The target is a pentapeptide repeat-containing protein from the Bacillus cereus group: MNENDRIRVMEILNQSQYNDEIIDGLDMSNLDLTFSDLSEGIMAKQVHLRASSLMRASFFDCDFEFADFRSCNLEEIHIADCRFGEANFSKANMKYAKINISSCFETCFDEVDFSYGELVGTVLNDVNIK

The starting binder is a nanobody, numbered sequentially along its chain: QVQLQESGGGLVQAGGSLRLSCAASGTIFSLEKMGWYRQAPGKEREFVATILDDPHIEYADSVKGRFTISRDNAKNTVYLQMNSLKPEDTAVYYCAVLEPGSRPRRGEADYWGQGTQVTVSS

Predicted structure:
Amino acid sequence: MNENDRIRVMEILNQSQYNDEIIDGLDMSNLDLTFSDLSEGIMAKQVHLRASSLMRASFFDCDFEFADFRSCNLEEIHIADCRFGEANFSKANMKYAKINISSCFETCFDEVDFSYGELVGTVLNDVNIK
Amino acid sequence: QVQLQESGGGLVQAGGSLRLSCAASGTIFSLEKMGWYRQAPGKEREFVATILDDPHIEYADSVKGRFTISRDNAKNTVYLQMNSLKPEDTAVYYCAVLEPGSRPRRGEADYWGQGTQVTVSS
């Protein structure tokens, strides 16, 4: 885990929340991003989050289409009104995750631990669960 | 189809208050995400507020602290309480229903009401 990269990414995320910026394709992999918040129409398509911790993060009204969440720690994350078309959550820890009023089209959930999770009002189409 | 009927608009003095209502009827399959938009003369329709049945609420910066969105699920009705009204709030206000995957702040609503006129005088 690179502390300089974590600091830089956290600064970008904080500014994006206030500035409604586009962070498409941002590499945020292998970082401790615990308690990170994104909202207000942030565009985060194709972001790389593989093996990062997003424990207790909050995402509202964000685009994560094609995003890579593989092997993330998403425990206790609260997600609502987000778009996850073709995103990949394979092998993620999603215990106690809330993913509500969101859209998952062709999203991959292979080998996900979703124990005690919540999916109220979320649309799941053509999702992969192996 | 969802049908939306707004009410509660009118003429009010600056600093006054109005409460808008929007009753939804018809086939009810996407009422978990509802919002208010407005269109002033000569301007594009703009985002005012959204409310989810996952108690998340978003407001446009221009109305934060003055407007309050709420809903009554038993009546399939959403409300907009507008306080401290300013002349720049003058617009036709539209109720909207949005489906999962829509972008509320980008104006991507799936069903619109007919609108109700709000006029704020100096």
């Amino acid at each position: 885990m690179n502390e300089n990269d974590r600091i830089r990414v956290m600064e970008i995320l904080n500014q994006s929340q206030y500035n409604d910026e586009i962070i498409d394709g941002l590499d945020m992999s292998n970082l401790d991003l615990t308690f990170s918040d994104l909202s207000e129409g942030i565009m985060a398509k194709q972001v790389h989050l593989r093996a990062s911790s997003l424990m207790r993060a909050s995402f509202f009204d964000c685009d994560f289409e094609f995003a890579d969440f593989r092997s993330c720690n998403l425990e206790e994350i609260h997600i609502a009104d987000c778009r996850f078309g073709e995103a990949n959550f394979s092998k993620a820890n999603m215990k106690y995750a809330k993913i509500n009023i969101s859209s998952c089209f062709e999203t991959c959930f292979d080998e996900v631990d979703f124990s005690y999770g919540e999916l109220v009002g979320t649309v799941l189409n053509d999702v992969n669960i192996k | 189809q969802v049908q939306l009927q707004e009410s509660g608009g009118g003429l009010v003095q600056a600093g006054g208050s109005l409460r808008l209502s929007c009753a939804a009827s018809g086939t009810i399959f996407s009422l978990e995400k509802m919002g208010w938009y407005r269109q002033a003369p000569g301007k594009e329709r703009e985002f005012v507020a959204t409310i989810l049945d996952d108690p998340h609420i978003e407001y446009a910066d221009s109305v934060k602290g003055r407007f309050t969105i709420s809903r009554d699920n038993a009546k399939n009705t959403v409300y907009l309480q507008m306080n401290s009204l300013k002349p720049e709030d003058t617009a036709v206000y539209y109720c909207a229903v949005l489906e999962p995957g829509s972008r509320p702040r980008r104006g991507e609503a799936d069903y619109w009401g007919q609108g109700t006129q709000v006029t704020v005088s100096s």

All structures and outcomes here are computed, with designs compared by interface scores and nothing measured by experiment.

What happens with E32Y in the binder's CDR1 and E58K in CDR2? The variant is inferior to the start by the score. Originally, E32 rests on target I101, while E58 touches target E40 and D61, close to the latter's like charge. Lysine looks a better partner for these acids, but the variant has no reliably predicted pose in which to check that.

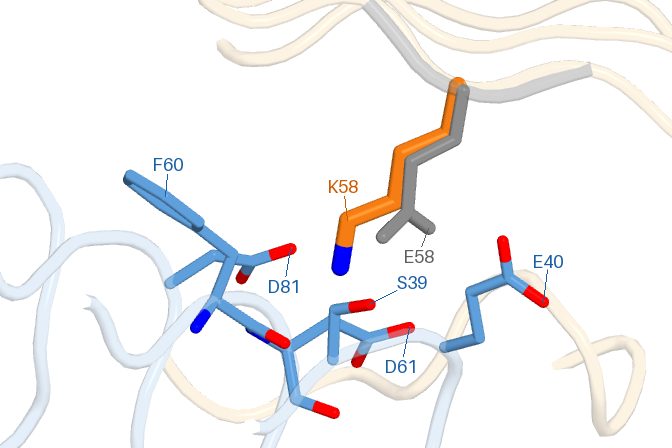
E58K overlaid on the earlier pose near target E40, F60 and D61, with the old side chain gray, the new one orange and target residues blue. Only one of the repeated predictions is pictured each time, with dashes for its possible hydrogen bonds; the text counts only contacts that most of the models share.

What about L52M in CDR2 with P100T and P104D in CDR3? This variant also scores as inferior. In the start, L52 lies against target D81 and I101, P100 meets target I101, S102 and V123, and P104 grazes target D61 and D81. The new pose is uncertain; losing two prolines may loosen the loop.

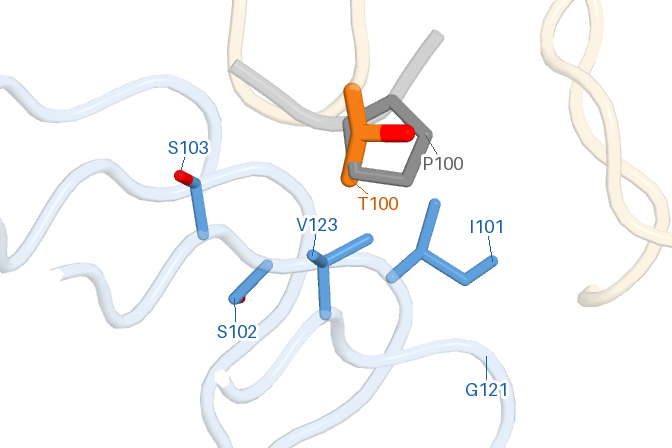
P100T beside target I101, S102 and V123.

How do E32Y and E58K fare together with P55G in CDR2? The variant is far superior by the score and becomes the current lead. Y32 keeps the contact with target I101 and extends to V120 and G121. K58 replaces repulsion with a salt bridge to target D61, lies against F60 and hydrogen-bonds to the E40 backbone. Binder G101 gains backbone hydrogen bonds to target D81 and R83, though binder D54 loses its bond to target H78.

Only P55G separates this variant from the first, so it makes the difference in this background. Neither residue at 55 steadily touches the target, which suggests that glycine lets CDR2 adopt a more suitable shape.

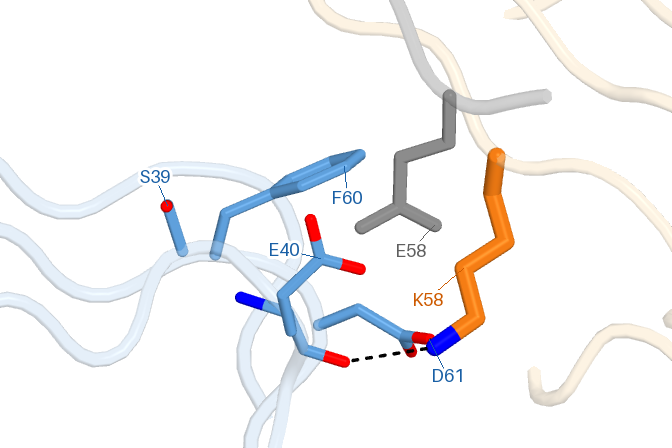
E58K with target S39, E40, F60 and D61.

What follows from D53M in CDR2 with P100S and R103K in CDR3? By the score, the result is far inferior to the current lead. There, D53 only brushes target I101, P100 sits on target I101 and V123, and R103 forms salt bridges with target D63 and E65 despite the nearby positive K45 and R83. Lysine keeps the charge but may not reproduce that geometry; no dependable pose emerges to tell.

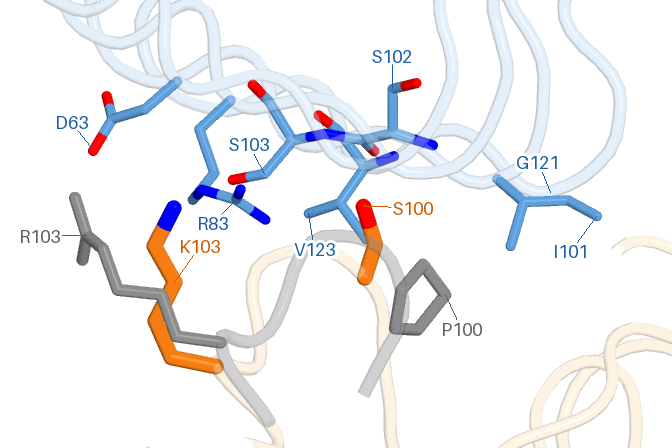
R103K and P100S overlaid on the earlier pose near target D63, R83, I101 and V123.

How does CDR3 respond to P100L, G101S and R103Y? The score rates this variant far inferior, and its placement is unresolved. In the current lead, binder G101 makes backbone hydrogen bonds with target D81, R83 and I101. Adding a side chain might disturb them, but the bulkier residue at 100 and the loss of charge at 103 are also candidates.

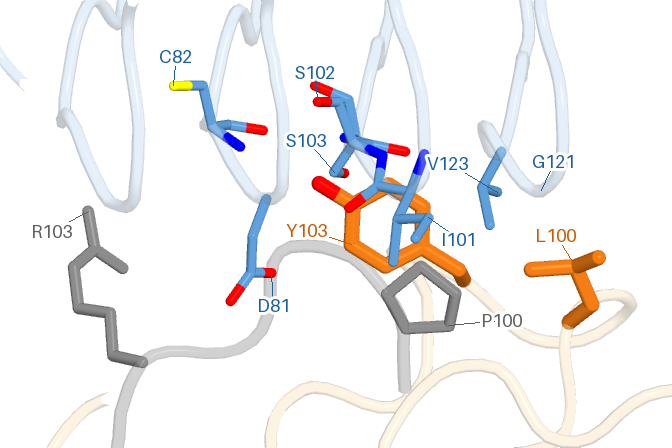
R103Y and P100L overlaid on the earlier pose near target D81, I101 and V123.

What if G55P and K58E restore two starting residues, alongside P104A in CDR3? The outcome is far inferior by the score, with no trustworthy pose. Proline restricts CDR2 again, and glutamate puts a negative charge where K58 pairs with target D61. P104 only skims that same aspartate, so the reversions seem the likelier cause.

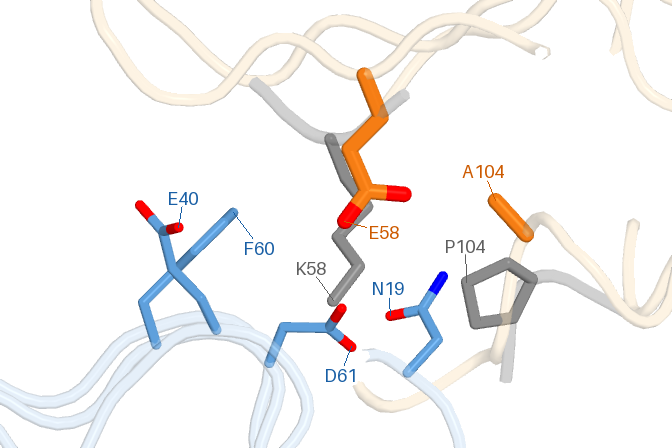
K58E and P104A near target E40, F60 and D61.

Where do H56Y and K58P in CDR2, plus P100I, take the design? They give a far inferior score. In the current lead, H56 and K58 both lean on target F60, and P100 on target I101 and V123. Proline cannot make the salt bridge of K58 and constrains the backbone, though the uncertain pose leaves the cause open.

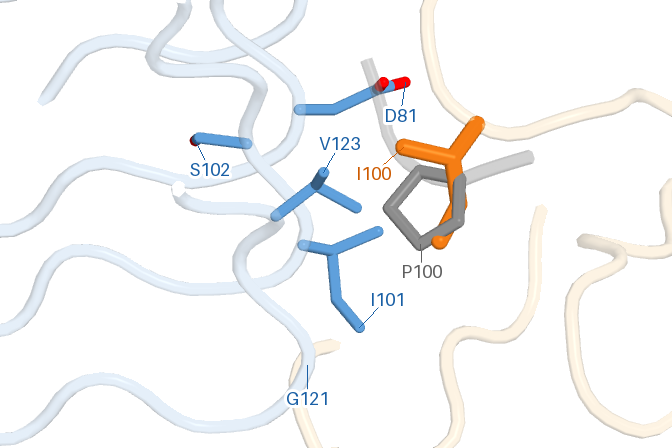
P100I beside target I101, G121 and V123.

What do Y32N and K33R in CDR1 do with D54N in CDR2? The variant is far inferior by the score and cannot be placed with confidence. Asparagine lacks the ring that Y32 spreads over target I101, V120 and G121, and arginine may fit differently where K33 pairs with target D81. D54 has only slight contact with target A80 and I101 to lose.

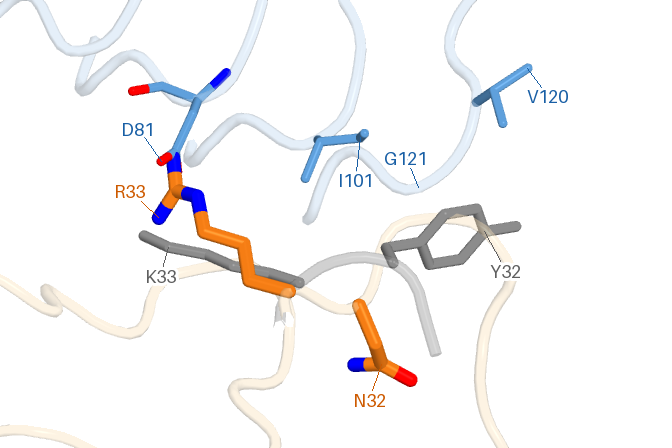
K33R and Y32N overlaid on the earlier pose near target D81, I101, V120 and G121.

How does the combination D54I, P100T and R103K compare? It proves far inferior by the score, again without a clear pose. It alters a marginal CDR2 contact, the proline against target I101 and V123, and the arginine bridging target D63 and E65. P100T and R103K have each appeared in an inferior variant before, but neither is tested alone.

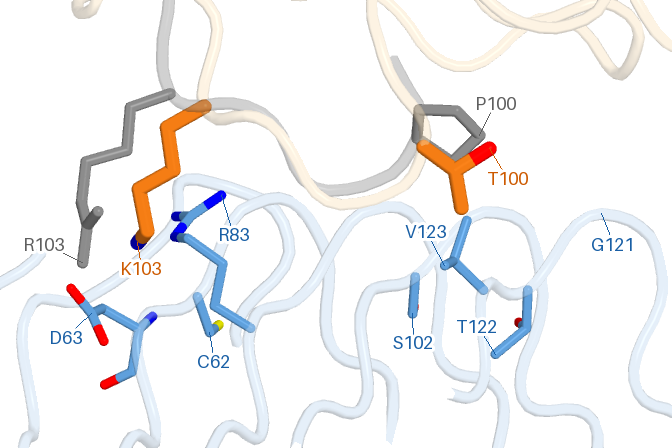
R103K and P100T overlaid on the earlier pose near target D63, R83 and V123.

What do D53M and P100S yield alongside G107A in CDR3? This variant scores as superior and is the new current lead. S100 gives up the proline's contact with target V123, but touches target I101 and S102 and hydrogen-bonds to the G121 backbone, which proline cannot do. M53 still only brushes target I101, and position 107 still has no steady contact. Binder P104 settles onto target D61, while K58 loses its bond to the target E40 backbone.

The earlier variant with D53M and P100S was far inferior, so keeping R103, adding A107, or both must matter here.

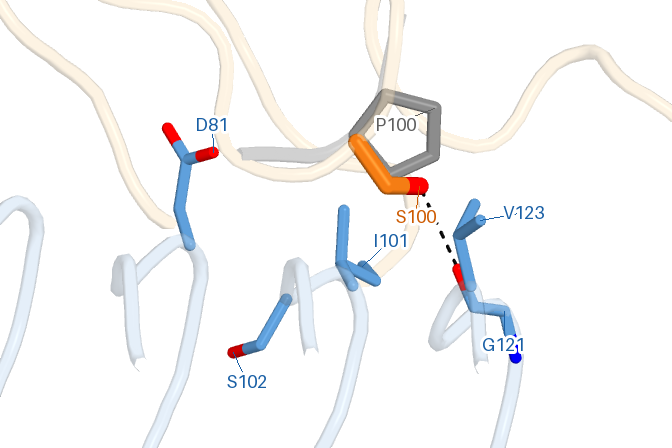
P100S with target I101, S102 and G121.

What is the effect of K33I in CDR1 with H56F in CDR2? The score is far inferior, and the pose is doubtful. Phenylalanine could plausibly take over the contact of H56 with target F60. Isoleucine, however, cannot replace the salt bridge between K33 and target D81, and may leave that acid without a partner.

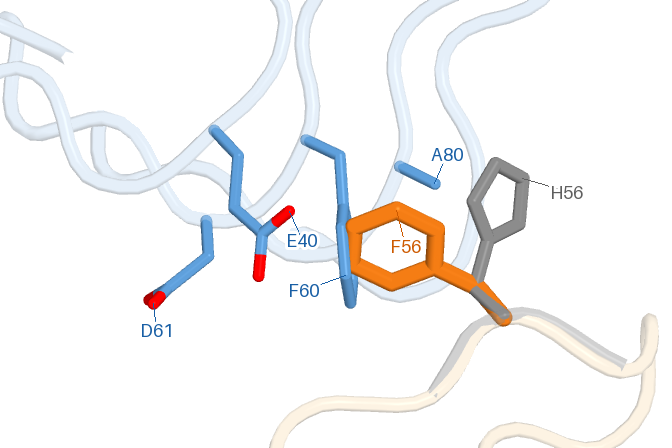
H56F overlaid on the earlier pose near target F60, D61 and A80.

What comes of K58N in CDR2 with S102T and R103F in CDR3? A far inferior variant by the score, with no settled pose. In the current lead, K58 forms salt bridges with target E40 and D61, R103 does so with target D63 and E65, and binder S102 makes a backbone hydrogen bond to target R83. Neutralizing both charged positions probably costs too much.

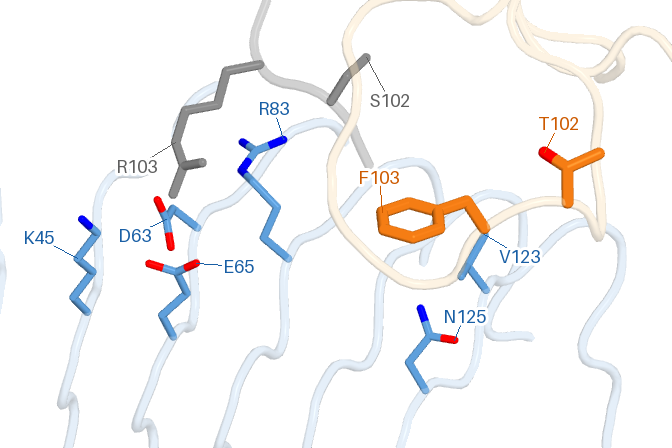
R103F and S102T overlaid on the earlier pose near target D63, E65 and R83.

How do K58Y, S100P and P104A perform? Together they are far inferior by the score. Y58 touches target D61 but loses both salt bridges and the F60 contact. P100 regains target V123 at the expense of the hydrogen bond to G121, and A104 makes no steady contact. Binder S102 also loses its bond to target R83, while R103 trades target D63 for D61. The net loss of polar contacts may explain the drop.

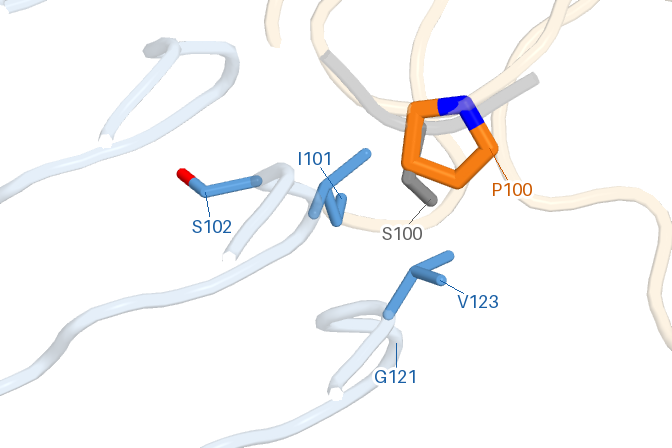
S100P beside target I101, G121 and V123.

What happens when CDR1 takes Y32K and K33A? The variant comes out far inferior by the score, with no convincing placement. The ring covering target I101, V120 and G121 is gone, as is the lysine paired with target D81. A positive charge one position earlier appears to be no substitute.

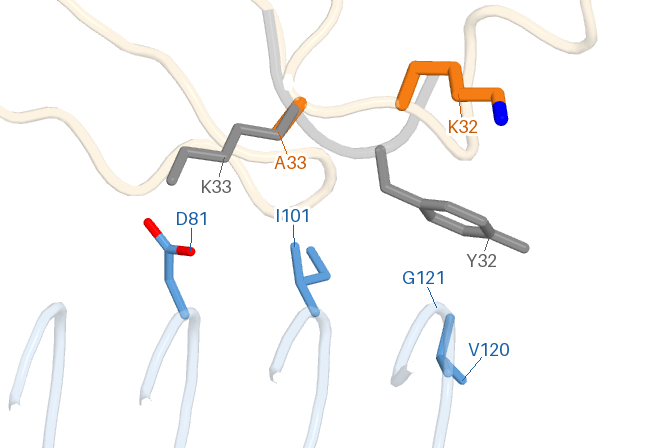
K33A and Y32K overlaid on the earlier pose near target D81, I101, V120 and G121.

And M53N in CDR2 with S100H and R103H in CDR3? The score marks this variant as far inferior, and its pose is unreliable. M53 has little contact with target I101 to lose. Histidine may crowd the spot where S100 bonds to target G121, and at 103 it is mostly uncharged, a poor partner for target D63 and E65.

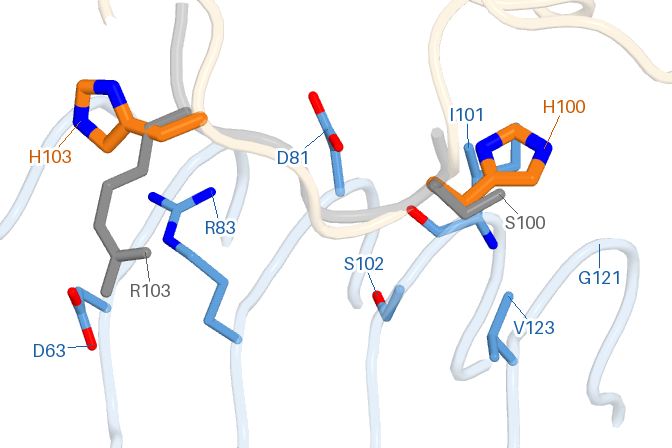
S100H and R103H overlaid on the earlier pose near target D63, R83, I101 and G121.

What results from I57F and K58H in CDR2 with R103S? The design is far inferior by the score, and the modelled interface thins out. F57 only grazes target E40 and F60, much as isoleucine grazes F60. H58 scarcely reaches target E40, and S103 scarcely reaches target R83, so the salt bridges of both positions vanish. Binder S102 loses its bond to target R83 too.

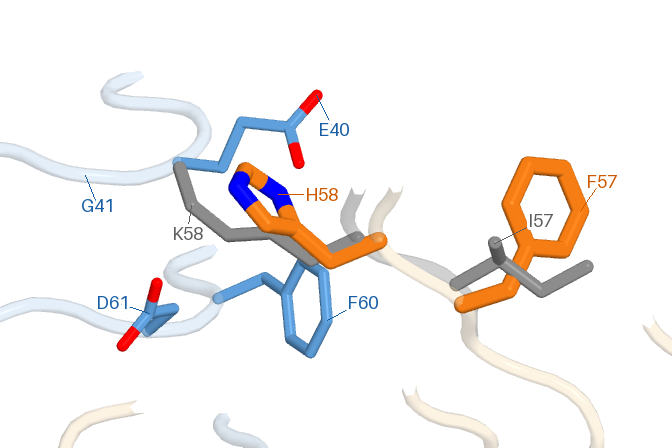
K58H and I57F with target E40, F60 and D61.

How do G101R and P104G affect CDR3? They leave the variant far inferior by the score, without a credible pose. Arginine adds bulk where binder G101 bonds through its backbone to target D81, R83 and I101, and glycine removes the proline resting on target D61. Both substitutions tried at 101 accompany large declines, hinting that it has little room for a side chain.

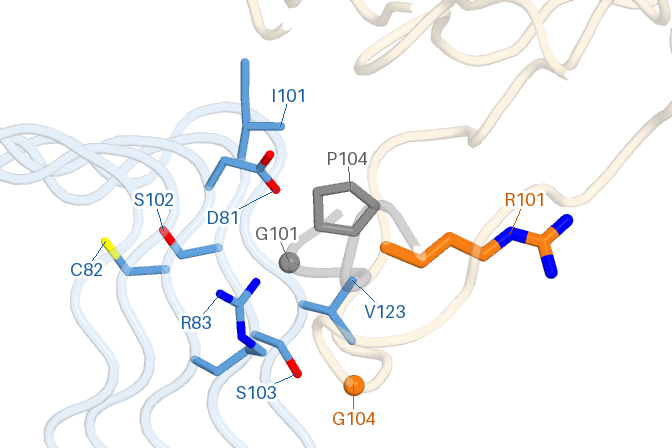
G101R and P104G overlaid on the earlier pose near target D81, R83 and I101.

What does R103E do together with P104A? The variant is superior by the score and takes over as the current lead. E103 gives up the salt bridges to target D63 and E65 and sits near the like charges of target D61 and D63. In exchange, it escapes repulsion from target K45 and R83 and forms a salt bridge with R83. A104 loses the proline's contact with target D61. Pairing with R83 may outweigh these losses, or alanine may let the loop relax; the two mutations are not separated.

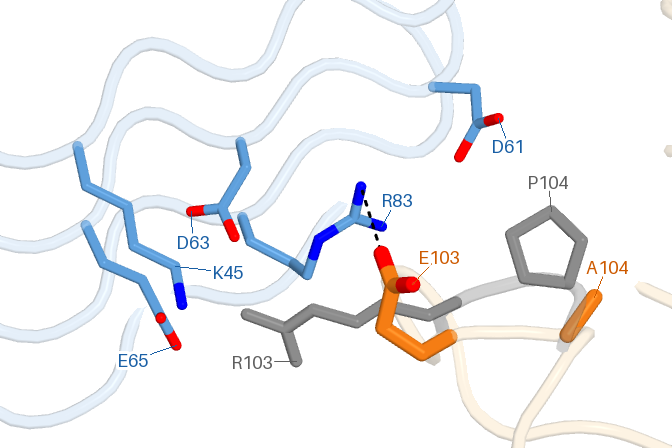
R103E and P104A with target K45, D61, D63, E65 and R83.

This variant is the best overall, far superior to the start by the score and with a confidently predicted interface. It carries E32Y, D53M, P55G, E58K, P100S, R103E, P104A and G107A: QVQLQESGGGLVQAGGSLRLSCAASGTIFSLYKMGWYRQAPGKEREFVATILMDGHIKYADSVKGRFTISRDNAKNTVYLQMNSLKPEDTAVYYCAVLESGSEARRAEADYWGQGTQVTVSS

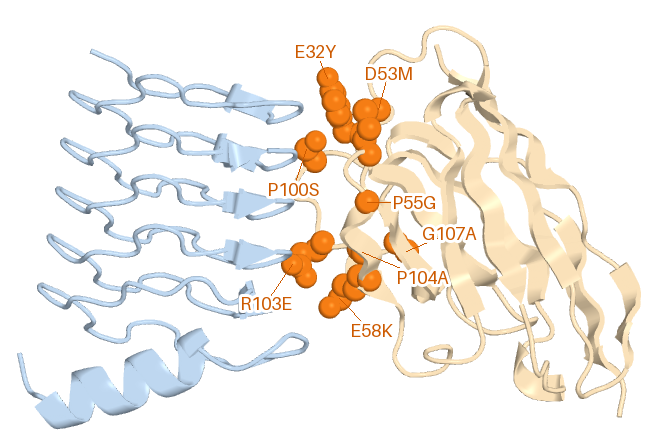
The final complex, with the target pale blue, the binder pale orange and side chains that differ from the start as orange spheres.

For this target, the predictions favor a binder that combines nonpolar contact with well-placed charges. Y32 spreads an aromatic ring over target I101, V120 and G121, while L52 and H56 lie against target F60, with L52 also reaching D81 and I101. Lysines at binder positions 33 and 58 pair with target D81 and D61. In CDR3, the predictions favor a small hydrogen-bonding serine at 100 for the backbone of target G121, and glycine at 101 for backbone bonds to target D81, R83 and I101. Position 103 faces mixed charges and does best with glutamate, alongside A104, pairing with target R83. Glycine at 55 appears to help through loop shape.

The predictions argue against replacing either lysine or Y32, adding bulk at 100 or any side chain at 101, and placing a neutral residue or lysine at 103. Because mutations come in groups, most of these preferences remain inferences.